The starting design is a 64-residue minibinder whose three helices sit against a mostly helical surface of the RNA polymerase sigma factor WhiG from Brachyspira.

Target sequence: MKDKDKIPNITNENEQEYWLEFKKTLSTNIKTAFIIKYSPLVKYVASKIYVNMEFHKRIEFQDLIGFASFALTDAIDKYNPNRDIKFKTYAIARIKDVIREELRRLD

Starting design: MRIFRFVRLLARPVLSEVEGKGYSEEEVVEAFEEWLKEYISEDNDWFKQWLIKQFKEYLRELSQ

A model of the two together, with the target as the first chain:
Amino acid sequence: MKDKDKIPNITNENEQEYWLEFKKTLSTNIKTAFIIKYSPLVKYVASKIYVNMEFHKRIEFQDLIGFASFALTDAIDKYNPNRDIKFKTYAIARIKDVIREELRRLD
Amino acid sequence: MRIFRFVRLLARPVLSEVEGKGYSEEEVVEAFEEWLKEYISEDNDWFKQWLIKQFKEYLRELSQ
């Protein structure tokens, strides 16, 4: 089994199949593929929160990126593909919650 | 460090290939960068650059 370099190409058409396979196998390659596919959410959510922090200059944007990246992996681990909610919707809410919790701890 | 755990996850294909083979830090970073070019599009270059930075910091932590 030499699939260390083979990250699957997840498309909108095959995404549900990979969610089901991921929940069955916990494949690191599939998890990596989801991280790459949804990595734009990291910047999107971090940017929205960072803009609203203009009165608090204690936190660097890079810190929010780190929090959001961790939150994305947690969202992938916890997402239930059998529910009638899109991962993007679930993940955005989850990432916001994690970032807000981390910011509360720093303040 | 939660971020090092995240970086290690993404870098695992490269790390497993170079482990124990005596590559320099610079060679390992270059391998990760080449791997990222294959999977991360030009539109998401900010993420690639951020990952490379975190990977370098991760490798420095390992050397200590």

On binder helix 1, R2 forms a salt bridge with target E102, while F6, L9, L10 and R12 cover a patch that includes target T28, K31, T32 and I35. On helix 2, W35 and Y39 meet target I7. Binder loop residue N44 hydrogen-bonds to target S39, and W46, F47 and W50 of helix 3 lie around target S39 and I65.

All structures and binding changes here are computed predictions, not measurements. Each trial mutates the baseline, the best binder so far.

Trial 1 pairs F6M with L9A, and the prediction is strongly affinity-reducing. Binder F6 rests against target I35, S69 and T73, and L9 against target T28 and K31. The variant cannot be placed reliably. Lost nonpolar surface is a likely cause, but this trial does not separate the two mutations.

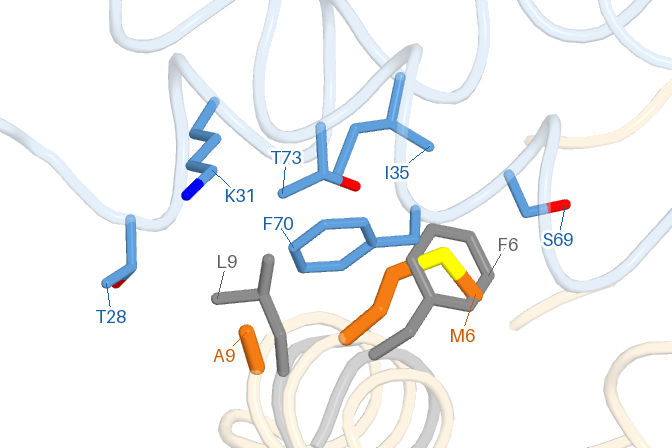
F6M and L9A, with old side chains in gray, new ones in orange, and target residues including T28, K31, I35 and S69 in blue. In every panel, a dashed line is a polar contact in that particular model; the text follows the consensus of the predictions, so the two can differ.

In trial 2, adding L9N to the binder should make binding much weaker. Leucine lies against target T28 and K31, whereas asparagine gives no dependable bound arrangement. A polar amide probably makes a poor partner for the carbon-rich parts of those side chains.

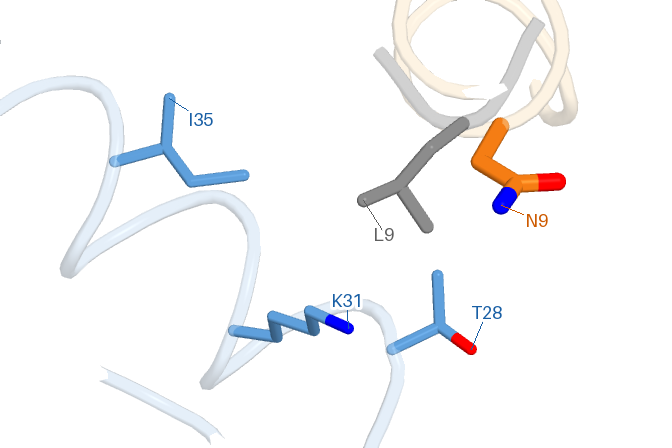
L9N laid onto the earlier design's pose, beside target T28, K31 and I35.

In trial 3, W35D appears highly detrimental to predicted binding. The tryptophan covers I7 in a target loop, and with aspartate the binder's placement becomes uncertain. A small, charged group is presumably unable to shelter that isoleucine.

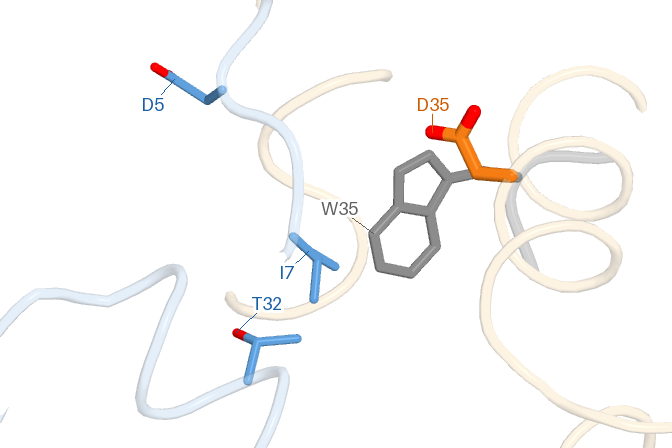
W35D near target D5, I7 and T32.

Bearing W46E in trial 4, the binder is predicted to bind less strongly. Tryptophan spans target V42, K43 and I65, while glutamate meets target F61 and forms a salt bridge with K43. Contacts shift elsewhere too, with binder L10 losing target I35 and binder W35 losing target I7. The charge pair apparently cannot repay the lost hydrophobic packing.

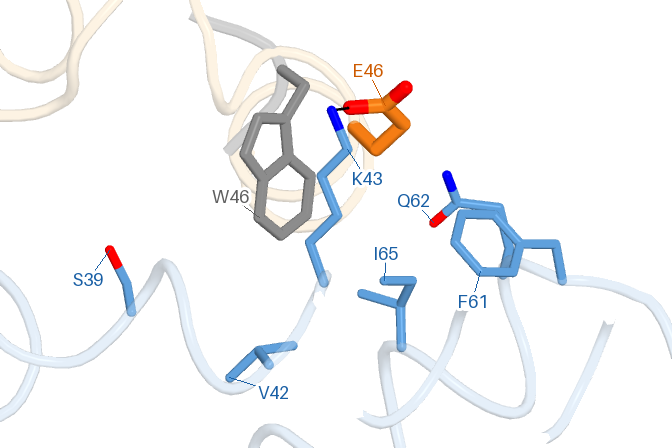
W46E among target V42, K43, F61 and I65.

For P13L, in trial 5, expected binding is far lower. This helix 1 proline only grazes target D5, yet the leucine variant has no trustworthy placement. The contacts do not explain the loss, though proline may help shape the helix.

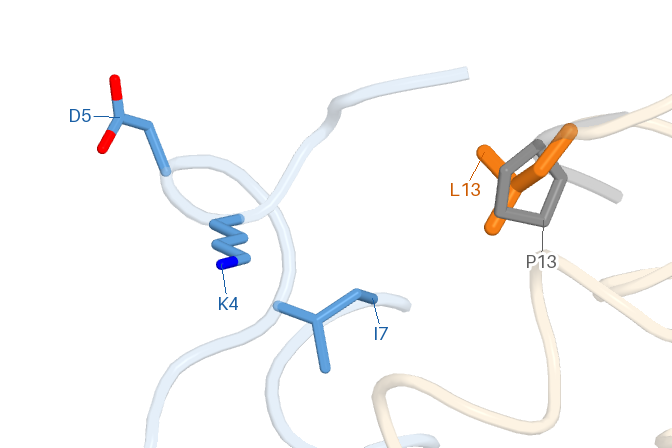
P13L near target K4, D5 and I7.

As far as modelled binding goes, W50F in trial 6 is beneficial. Tryptophan hydrogen-bonds to target Q62 and touches I65, G66 and S69. Phenylalanine sits against target Q62 and I65 without that bond, and binder Y39 loses its packing with target I36. The smaller ring may fit more comfortably against the target helix. W50F joins the baseline.

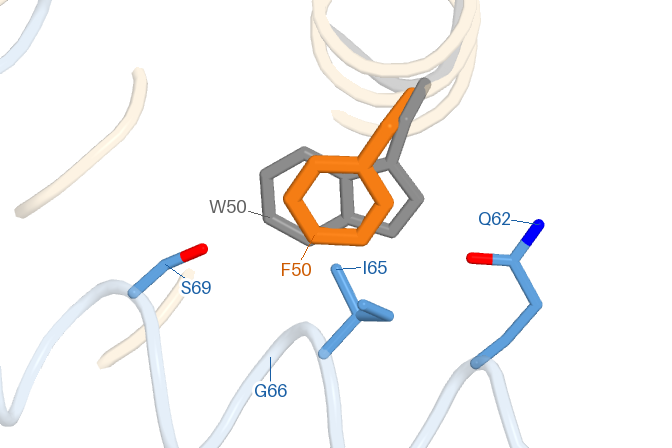
W50F beside target Q62, I65, G66 and S69.

Trial 7 tests L9S, computed to be strongly affinity-reducing. Leucine leans on target K31, but serine holds no lasting contact, and neighbouring binder L10 loses target I35. Together with L9N, this suggests that position 9 needs a sizeable nonpolar side chain.

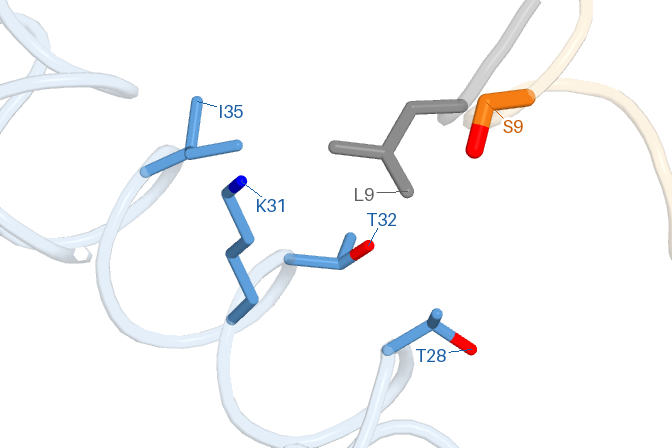
L9S near target T28, K31, T32 and I35.

Adding V28I and Y39N in trial 8 should leave binding about the same. Binder position 28, on helix 2, has no stable target contact with either residue. Binder Y39 touches target I7 and hydrogen-bonds to its backbone, while asparagine only brushes target I7 and I36. Binder R12 loses a hydrogen bond to target T28, but binder I40 settles onto target I36, perhaps compensating. Neither mutation is kept.

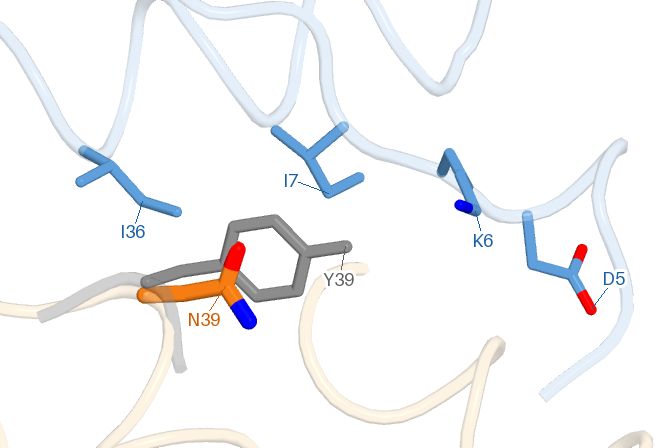
Y39N near target D5, K6, I7 and I36.

In trial 9, N44E appears highly detrimental to computed binding. This binder loop position trades a hydrogen bond with target S39 for contact with target P40. In this baseline, the new contact seemingly fails to make up for the bond.

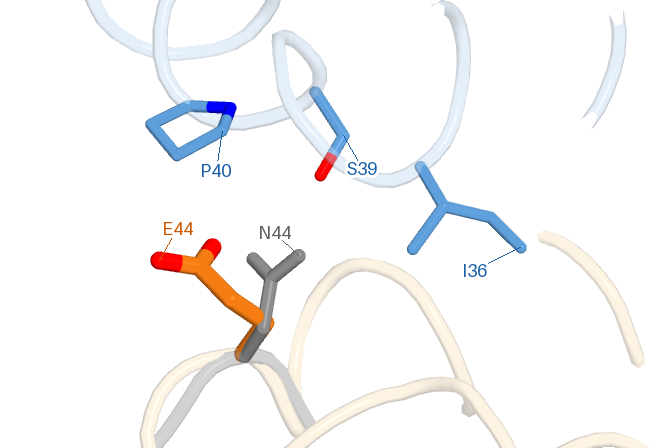
N44E beside target I36, S39 and P40.

Bearing Y39N alone in trial 10, the binder is expected to bind with roughly unchanged strength. The contacts change as in trial 8, loosening at target I7 and T28 while binder I40 gains target I36. These shifts therefore do not require V28I. The baseline keeps Y39.

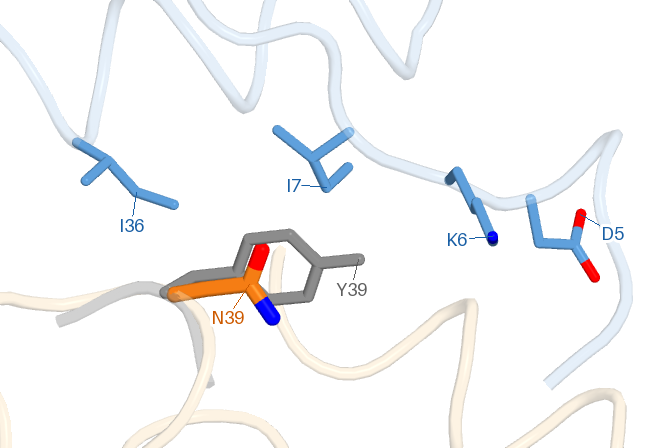
Y39N with target K6, I7 and I36.

For L10M, in trial 11, predicted binding is higher. Methionine keeps leucine's contacts with target T32 and I35 and also reaches target I36, although binder F6 loses target T73. The longer, flexible side chain plausibly fills this hydrophobic patch better. L10M is carried forward.

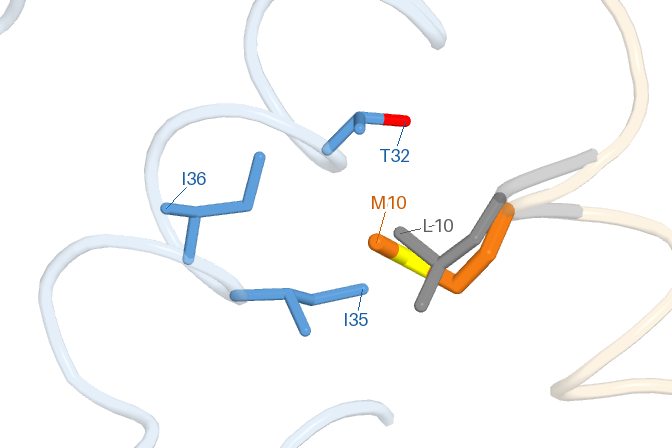
L10M against target T32, I35 and I36.

As far as predicted binding goes, Y39N on the updated baseline in trial 12 is essentially neutral. Again the backbone hydrogen bond and close packing with target I7 give way, and binder I40 picks up target I36. The exchange seems balanced with M10 present too, and the baseline stays.

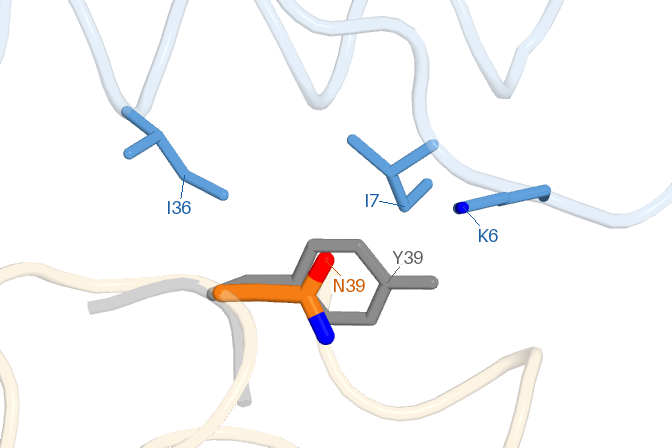
Y39N beside target K6, I7 and I36.

Trial 13 makes R2W, and the prediction is affinity-reducing. Both side chains lie against target F70, but tryptophan cannot form the salt bridge with target E102. Binder F6 regains target T73, which apparently does not offset the missing charge pair.

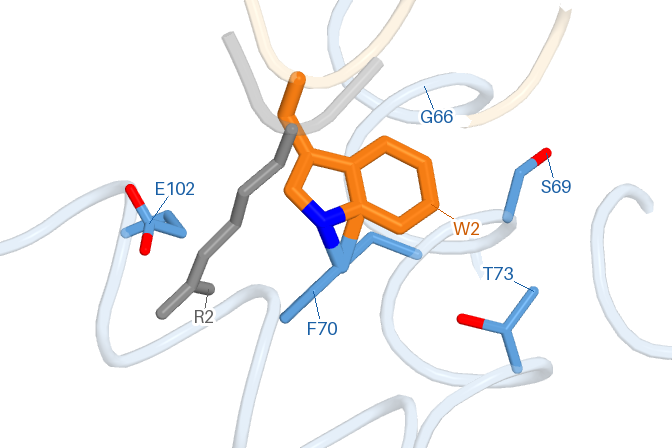
R2W near target F70, T73 and E102.

In trial 14, adding I40R should make binding much weaker. The loop isoleucine only skims target I36, and arginine finds no lasting partner, while binder Y39 gains contact with that target residue. These small changes do not account for so large a loss, though a charge may be costly beside a nonpolar patch.

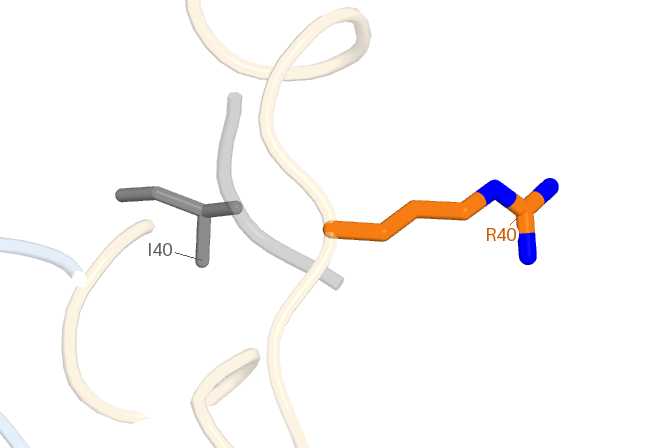
I40R, with the old binder laid onto the new pose.

In trial 15, A31M and N44E together appear beneficial to modelled binding. Neither alanine nor methionine at position 31, on binder helix 2, engages the target consistently. Position 44 again swaps its bond to target S39 for contact with P40, while binder I40 gains target I36 and binder W46 gains target S39. Since N44E alone fares badly in trial 9, context seems to matter. M31 might adjust the binder's own packing, but it is never tested alone, and L10M has also arrived since then. Both mutations enter the baseline.

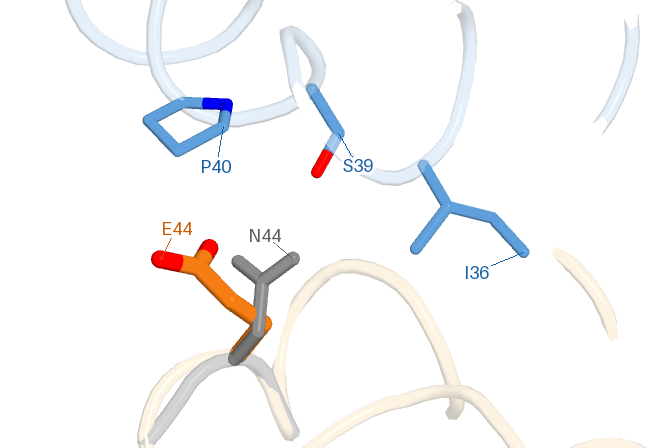
N44E with target I36, S39 and P40.

Bearing R12Y in trial 16, the binder is predicted to bind less strongly. In this baseline, the helix 1 arginine lies along target T28 and hydrogen-bonds to its backbone and to the side chains of target T28, N29 and T32. Tyrosine sustains none of this, probably because a rigid ring with one hydroxyl cannot mimic arginine's spread of donors.

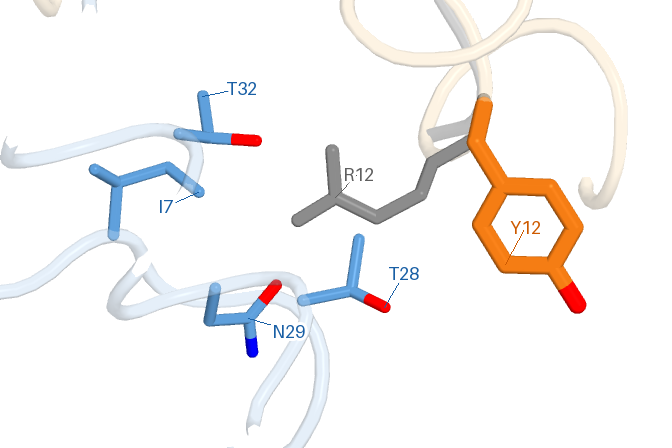
R12Y near target T28, N29 and T32.

For R12L, in trial 17, computed binding is far lower. Leucine has no side-chain donors and loses the same network, and binder Y39 also loses its hydrogen bond to the backbone of target I7. That additional loss may contribute to the larger drop.

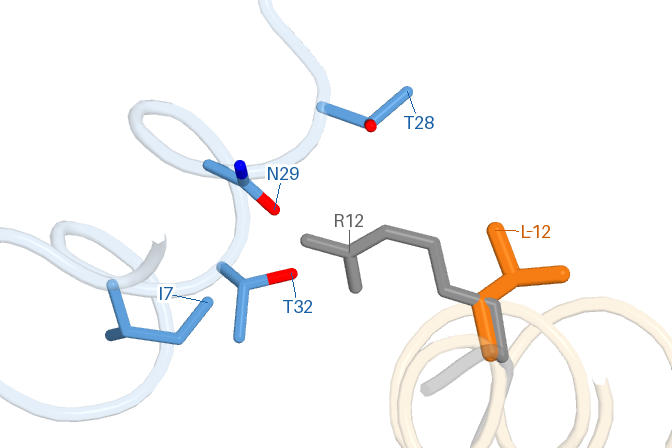
R12L near target I7, T28, N29 and T32.

The best design carries L10M, A31M, N44E and W50F. It is predicted to bind far better than the start, with a confidently modelled interface.

Final design: MRIFRFVRLMARPVLSEVEGKGYSEEEVVEMFEEWLKEYISEDEDWFKQFLIKQFKEYLRELSQ

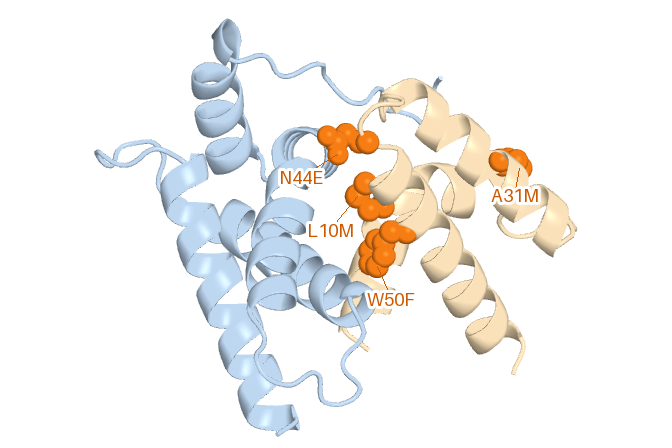
The whole final complex, with the target in pale blue, the binder in pale orange and side chains that differ from the start as orange spheres.

Against this target, the predictions favor a broad hydrophobic face supported by specific polar contacts. On binder helix 1, that means nonpolar bulk at F6 and L9, and a flexible methionine at position 10 reaching target I36. Arginine is favored at position 2, to pair with target E102, and at position 12, to hydrogen-bond with target T28, N29 and T32. Binder W35 supplies a large ring over target I7, and W46 does so over target V42, K43 and I65, with binder F47 alongside. Position 50 prefers phenylalanine to tryptophan, while position 39 accepts tyrosine or asparagine.

The predictions disfavor small polar residues at binder position 9, acidic ones at 35 and 46, arginine at 40, leucine in place of P13, and aromatic or nonpolar replacements for the two arginines. Glutamate at 44 is favored only in the design that also carries M10 and M31, so it is best treated as part of that combination.